Designing a minibinder against a Bacillota AAA domain-containing protein

A site that mixes greasy side chains with charged ones sets a binder two tasks: covering the nonpolar surface, and finding partners for the polar groups it takes away from water. That was the problem for a 93-residue minibinder directed at an AAA domain-containing protein from Bacillota. All structures and outcomes here were computed, and none was checked at the bench.

Target sequence: MNYFVEGLQGSGKSTLVDKLSKLKTDCCTVKEGDYSQIELAWCAYMDEQTYQDKLNTYPDMKDIIEANTYKENDKRIVCYTKIRTDNRDFYKDLEQYEIYNGRVSYEDFKQIVFTRLKAWNQDNMIYECSLFQNIVEDMILYRCASDDEIIDFYKSIRETLSDKDYHVFYLKADDIVGNLNVIRKERSDDKGNEIWFPLMIDYFDNSPYAKEKGLKGEDALIGHFIHRQELELKICKEIFPDKCTVISSKNYSDDELSE

Starting binder sequence: GRNRPFTKDDVHDLVMKVLRDFPDRGLFFNLLDLFYAMADISELKSDEDLEDYKEKVIDNLDDYFEDYSDDLKEAVRIVIKAVVEGMIKMLRQ

Predicted starting complex, target first:
Amino acid sequence: MNYFVEGLQGSGKSTLVDKLSKLKTDCCTVKEGDYSQIELAWCAYMDEQTYQDKLNTYPDMKDIIEANTYKENDKRIVCYTKIRTDNRDFYKDLEQYEIYNGRVSYEDFKQIVFTRLKAWNQDNMIYECSLFQNIVEDMILYRCASDDEIIDFYKSIRETLSDKDYHVFYLKADDIVGNLNVIRKERSDDKGNEIWFPLMIDYFDNSPYAKEKGLKGEDALIGHFIHRQELELKICKEIFPDKCTVISSKNYSDDELSE
Amino acid sequence: GRNRPFTKDDVHDLVMKVLRDFPDRGLFFNLLDLFYAMADISELKSDEDLEDYKEKVIDNLDDYFEDYSDDLKEAVRIVIKAVVEGMIKMLRQ
Repeated sequence: MNYFVEGLQGSGKSTLVDKLSKLKTDCCTVKEGDYSQIELAWCAYMDEQTYQDKLNTYPDMKDIIEANTYKENDKRIVCYTKIRTDNRDFYKDLEQYEIYNGRVSYEDFKQIVFTRLKAWNQDNMIYECSLFQNIVEDMILYRCASDDEIIDFYKSIRETLSDKDYHVFYLKADDIVGNLNVIRKERSDDKGNEIWFPLMIDYFDNSPYAKEKGLKGEDALIGHFIHRQELELKICKEIFPDKCTVISSKNYSDDELSE
Repeated sequence: GRNRPFTKDDVHDLVMKVLRDFPDRGLFFNLLDLFYAMADISELKSDEDLEDYKEKVIDNLDDYFEDYSDDLKEAVRIVIKAVVEGMIKMLRQ
């Protein structure tokens, strides 16, 4: 059985992943920046010709690039976050081949998601943030997709996953602002100067969605997180009722994790 | 004390800890480029080395983040201080 751990930022997803890995001893976790058959965050996704061109552009890095590259059909996935280099251009070059933040067409984004989910053949894996968070965020902020469009997309995802063995644990935040305050404090310096939250506000404010809607600032970002959880819970209930367990963030028992 | 040299992996892991799940990967990699350029990380062996390293990274922040507003540059400066403070803690273990 495969497991997806989902929920908003600050909901305690990493804590639940650690707990699941201890309860599901035959399962492996997918680390951030590692190869995943589901998630492409922190990875470059390119066709074979582009990949060969990159090997020619960075000939002194060929071996380490190849060592961190995976092949899926006619595509190459470079886990470039695992590569250390003094070449300032390398990381910025490879980032352009991530699929998020509007970097590919909306049609290509959807096709990449479906193609990879259809080909997914791993078992006994624990995935964090891989089925909902990054897809839903990109569709709202960069595609300006309506709730109905996103729900229809997840109906298609459910159909694509019809022959797969998986369960979703969704961490519902009963107090979204309270949960956000936890991550804000954890990602602050010793004097309480915030790091994460001002960067998230800037990311949100500069999104196509926020610009189109005339939204900016802390209250708008919080409103976005409230909207995202409402939508994701609706997806759980209406599209994945038999595959999803909704649990209370930071207030759950091992009995609730028995799937 | 620490009994092995710092590596690029140590800096990477500290920056990742601060910027985990942040959707703008460009910020992360621009910080790595800045940190990697300001010293031979393996030669950072004392609190004084790390304080000097912090000052050099901050002094060159504007060159690496030219397009950032003053408010965003202040957030980046806080990240730099947090990363170097993490290195100082690792040195003292």

In the starting model, binder helices 1 and 2 met target W42 and the stretch from Y80 to E98, while their connecting loop and helix 4 lay against target residues R187 to Y203. Each round compared a variant with the parent, the best design up to that point. Residues below are the binder's unless assigned to the target.

In round 1, as a result of N30→V/Y64→N, predicted affinity decreased. N30 had hydrogen-bonded to target K92, and Y64 had rested on target R88. Valine cannot make that bond and asparagine offers less surface, but the variant could not be placed reliably, so the cause stayed uncertain.

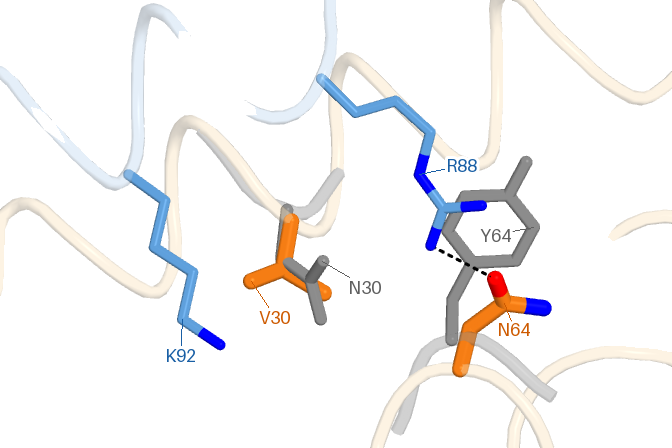
N30→V/Y64→N beside target R88 and K92, with old side chains gray, new ones orange and target residues blue. Only one of the repeated predictions is pictured each time, with dashes for its possible hydrogen bonds; the discussion ignores those that don't recur across predictions.

Introduced into the parent in round 2, R25→W produced a loss in predicted binding. The arginine had lain against target W42 and E95 and paired with target E98. No dependable structure emerged, though losing a positive charge beside two glutamates was a plausible cost.

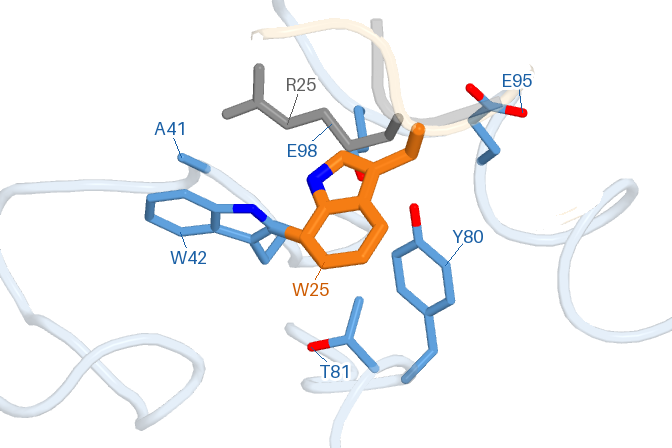
R25→W with target W42, E95 and E98.

With R20→Q/V79→D in round 3, modelled affinity fell. The R20 backbone had bonded to target R187, and V79 had touched target I195. The new arrangement was unresolved. A carboxylate facing isoleucine seemed the likelier problem, since glutamine can keep a backbone bond.

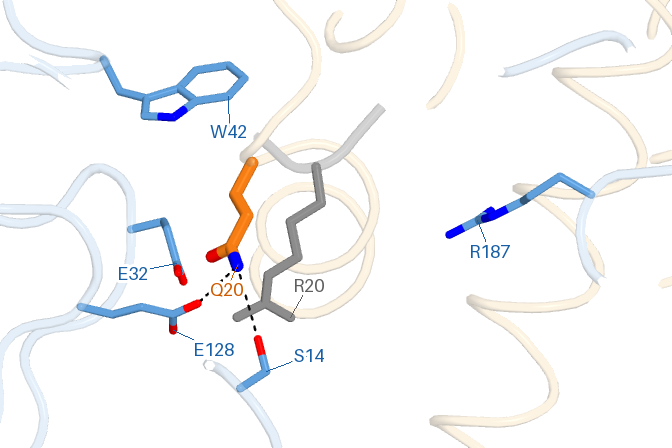
R20→Q with target E32, E128 and R187.

Grafting K8→D/D33→Y onto the parent in round 4 loosened its predicted grip. K8 had formed a salt bridge with target D86, and D33 had leaned on target R88. Charge repulsion or the bulk of tyrosine might have been responsible, but the model was too uncertain to tell.

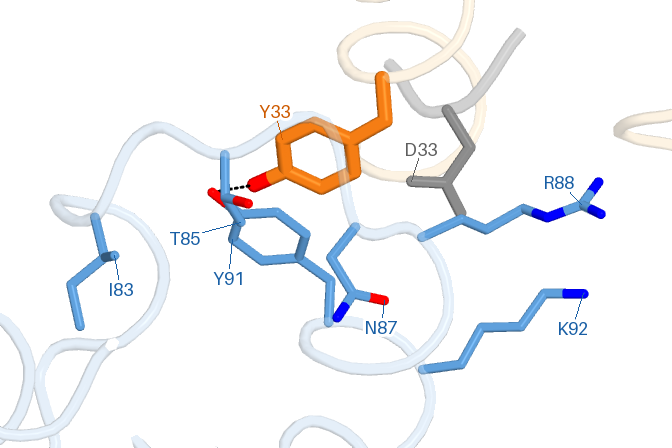
D33→Y with target R88, Y91 and K92.

As a result of D21→Y/R25→L in round 5, computed affinity decreased, and no clear binding mode remained. Removing the D21 charge near target E32 might have offered relief, but leucine, like tryptophan before it, could not replace the R25 salt bridge to target E98.

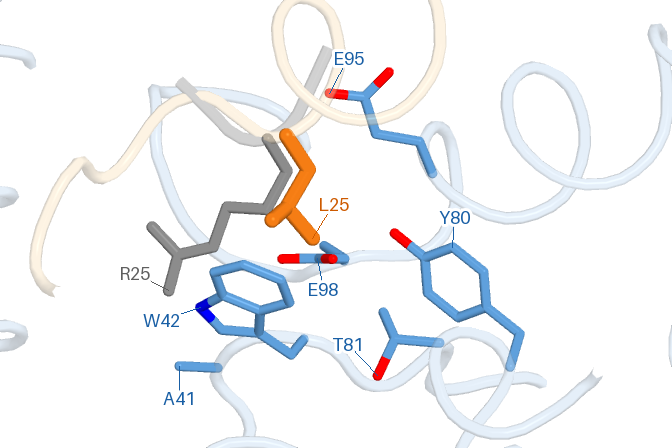
R25→L with target W42, E95 and E98.

In round 6, L19→I/A75→Y produced a loss in predicted binding. L19 had only grazed the target, whereas A75 had sat against target L199. Tyrosine may have been too large for that space, although there was no trustworthy complex to inspect.

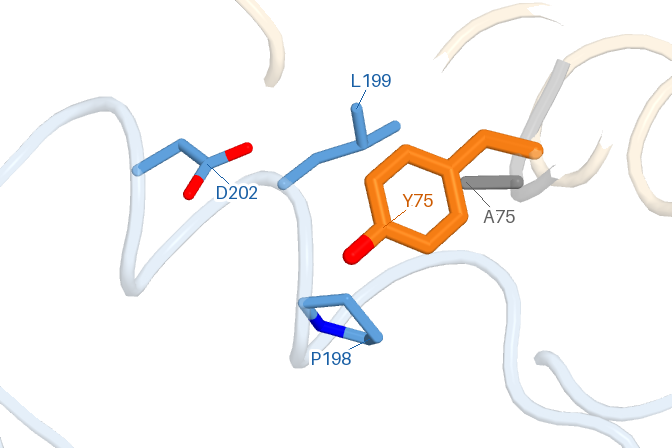
A75→Y with target P198, L199 and D202.

With H12→E/I78→Y in round 7, expected affinity fell. H12 had hydrogen-bonded to target R84 and the backbone of target T81, and I78 had fitted against target D189, N193 and I195. Either fit could have been disturbed, and the variant's own contacts could not be established.

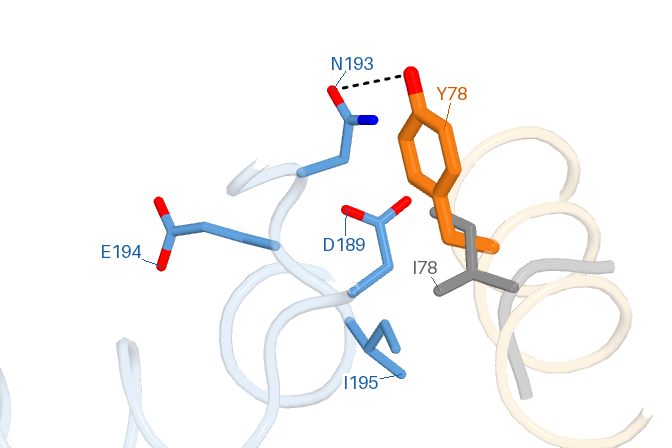
I78→Y with target D189, N193 and I195.

Putting F22→G/F29→I into the parent in round 8 loosened its modelled grip and left its placement uncertain. F22 had covered target L199, M200 and Y203, and F29 had met target W42, Y80, T81 and Y91. Glycine probably cost both packing and loop rigidity, though its effect was not isolated.

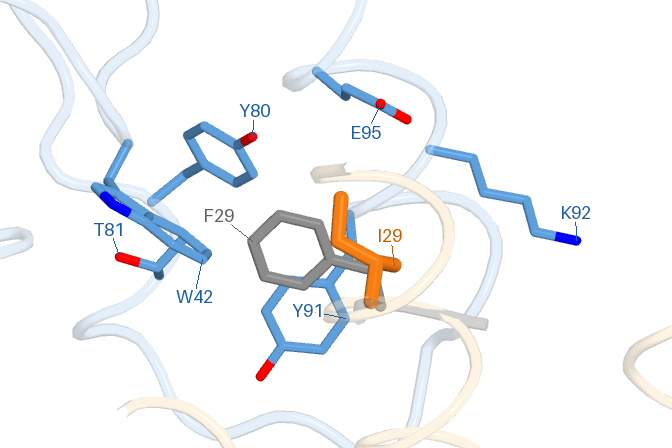
F29→I with target W42, Y80, T81 and Y91.

As a result of K8→Y in round 9, predicted affinity decreased, so the starting design remained the parent. Lysine had lain along target R84 and paired with target D86. Tyrosine may have suited this charged spot poorly, but no reliable structure showed how.

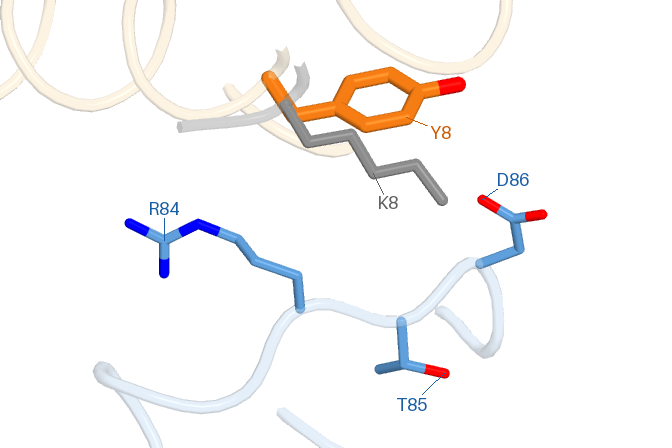
K8→Y with target R84, T85 and D86.

Introduced in round 10, L72→V produced a large gain in predicted binding and was carried forward. Leucine had contacted target D202, and valine met both target D202 and L199, while F22 lost its contact with target Y203. The shorter side chain perhaps let helix 4 seat better against the target helix.

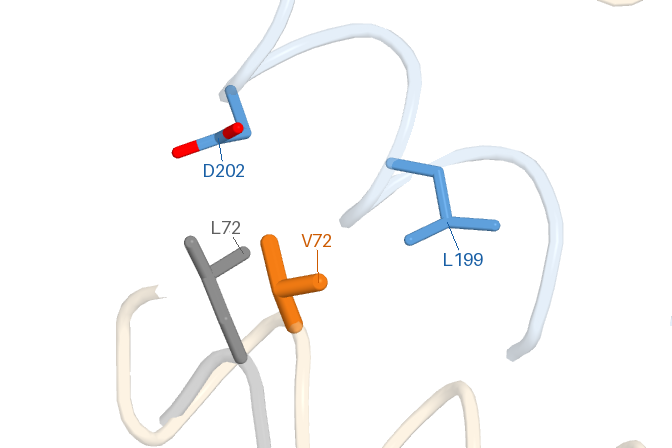
L72→V with target L199 and D202.

With F28→Y in round 11, computed affinity fell. Both rings lay on target W42. F22 regained target Y203 and A75 reached target I195, but D21 lost the hydrogen bonds it made in the parent to target E32 and Q133. The added hydroxyl may have shifted the binder at the loop's expense.

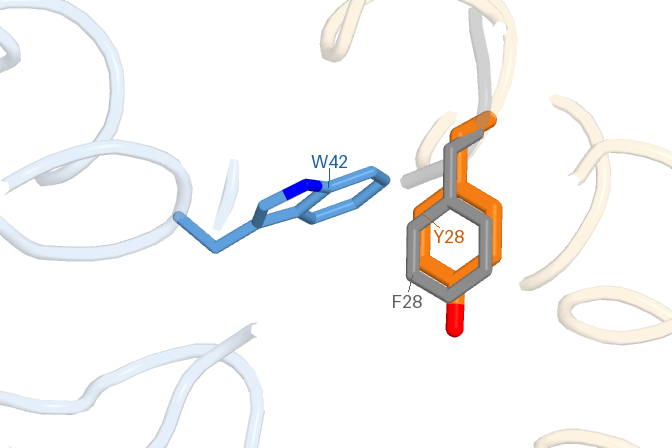
F28→Y with target W42.

Grafting V18→Y/F29→N onto the parent in round 12 greatly improved its predicted grip, and both changes were kept. Y18 retained valine's contact with target I195 and added packing and a backbone hydrogen bond to target R187. N29 exchanged broad aromatic packing for a hydrogen bond to target Y80, still touching target Y91. Elsewhere, S69 bonded to target D202 and K89 paired with target D190. A ring against arginine and an amide beside tyrosine both made chemical sense, but the credit could not be divided.

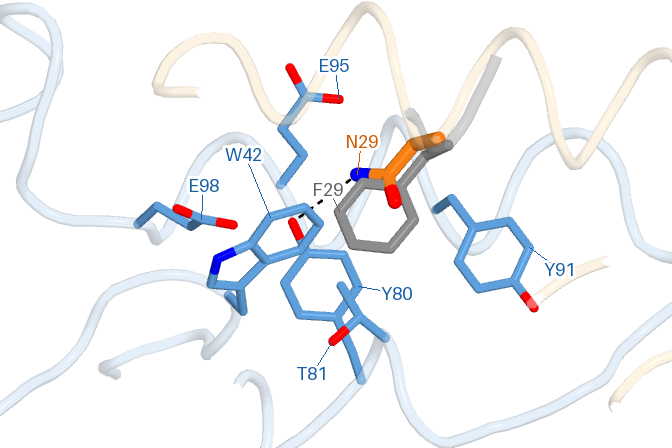
F29→N with target W42, Y80 and Y91.

As a result of V72→L in round 13, modelled affinity decreased. Both side chains touched target L199 and D202, so the contacts did not explain the difference. The reversal did support the preference for valine in a second background, and V72 stayed.

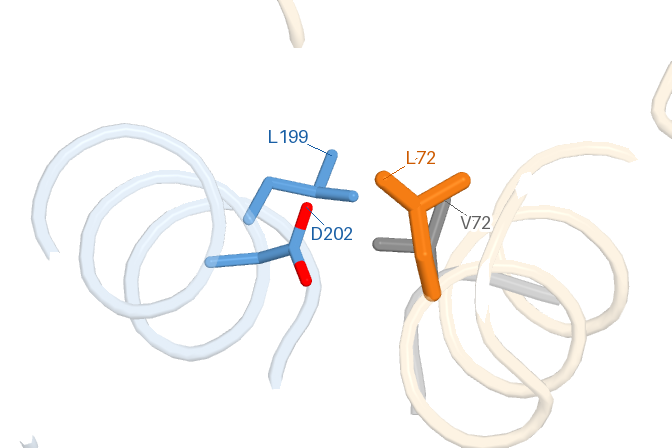
V72→L with target L199 and D202.

In round 14, D21→E/F28→M produced essentially no net change in predicted binding and was not adopted. E21 kept the backbone bond to target E32, lost the bond to target Q133, and had its charge near target E128 instead of E32. Methionine still covered target W42. The loss of contacts from K8, M16 and S69 to target D86, W42 and D202, respectively, was apparently tolerated or offset.

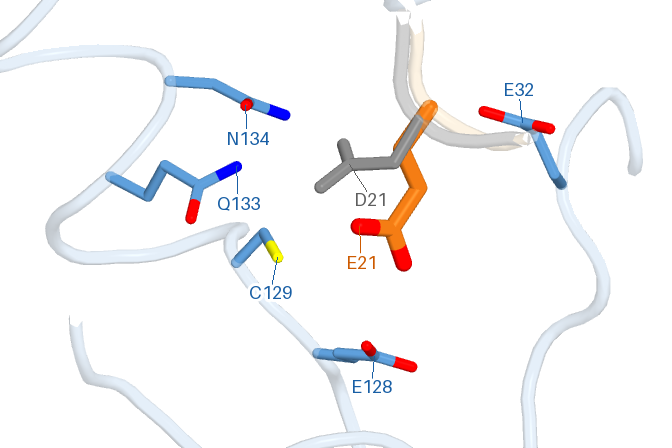
D21→E with target E32, E128 and Q133.

With D9→G/Y36→A in round 15, predicted affinity fell sharply. D9 had formed a salt bridge with target R84, and Y36 had lain across target R84 and Y91. Glycine hardly reached that arginine, and alanine made no lasting contact. Stripping two partners from one arginine probably hurt, and glycine may also have destabilized helix 1.

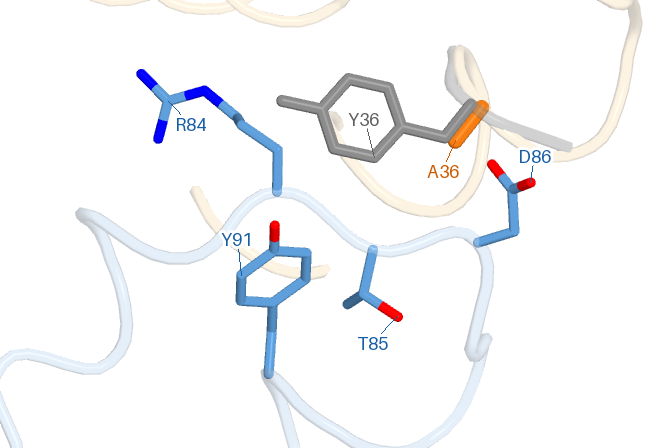
Y36→A with target R84, T85, D86 and Y91.

Placing Y64→L in the parent in round 16 left its modelled grip about the same, and tyrosine was retained. Leucine only brushed target R88, but A37 picked up a contact there, which may have compensated.

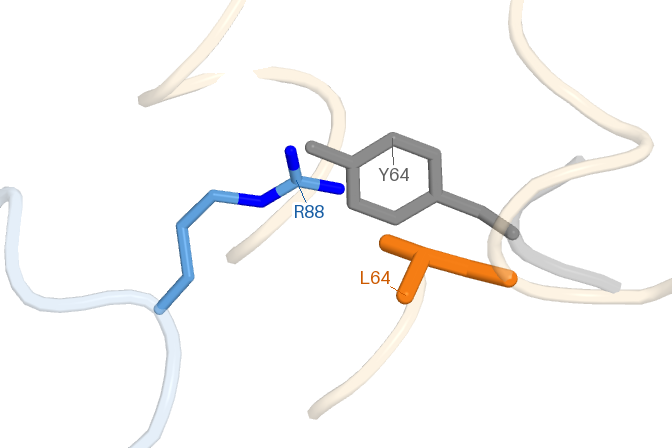
Y64→L with target R88.

As a result of F28→I/D33→A in round 17, predicted affinity increased, and the pair was kept. I28 stayed on target W42, while A33 added target Y91 to aspartate's contact with target R88. Y36 left target Y91 for target T85 and D86, Y18 gained target S188, and K8 lost its salt bridge. Smaller nonpolar side chains may have let helix 2 settle more closely, though neither change was tested alone.

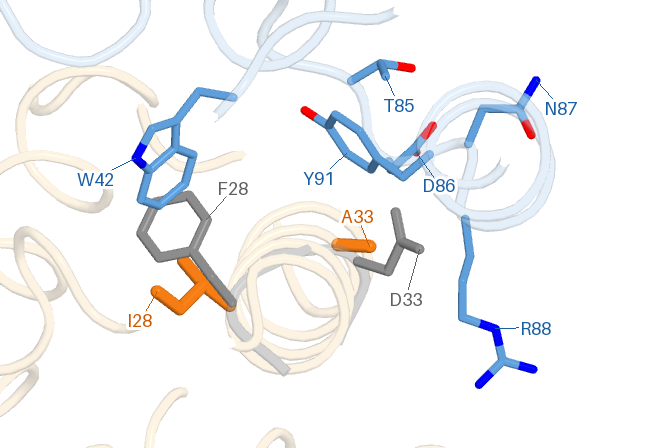
F28→I/D33→A with target W42, R88 and Y91.

The best design of the series carried V18→Y/F28→I/F29→N/D33→A/L72→V. It ranked far above the start in predicted binding, with a confidently modelled interface.

Final binder sequence: GRNRPFTKDDVHDLVMKYLRDFPDRGLINNLLALFYAMADISELKSDEDLEDYKEKVIDNLDDYFEDYSDDVKEAVRIVIKAVVEGMIKMLRQ

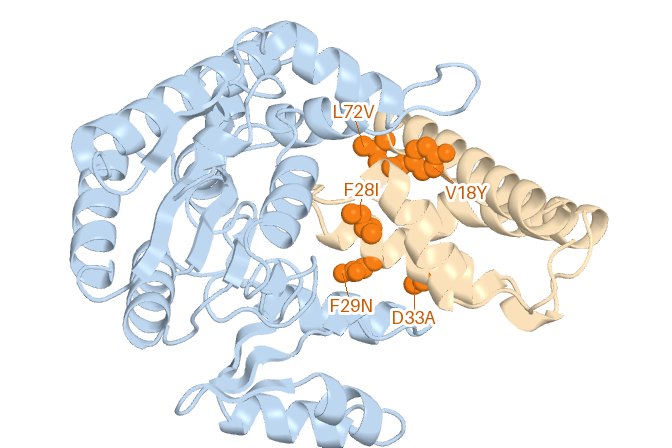
The final complex, with the target pale blue, the binder pale orange and side chains that differ from the start as orange spheres.

Taken together, the predictions favored compact nonpolar side chains along the target surface bearing I195 and L199. The clearest case was valine over leucine at 72, with A75, I78, V79 and the loop's F22 completing that face. At target W42 they favored a hydrophobic residue at 28, next to an arginine at 25 that reached target E98. Around target R84 they favored keeping the acidic D9, the hydrogen-bonding H12 and the aromatic Y36. On the evidence of paired changes, they also favored tyrosine at 18 against target R187, a small amide at 29 for target Y80, and alanine at 33 against target R88 and Y91. Position 64 accepted either tyrosine or leucine.

The single changes argued against tyrosine at 8 or 28 and tryptophan at 25. Less directly, the pairs argued against bulky rings at 33, 75 or 78, a charge at 79, and glycine at 9 or 22. On this target, the models more often rewarded a smaller, well-matched side chain than a larger one.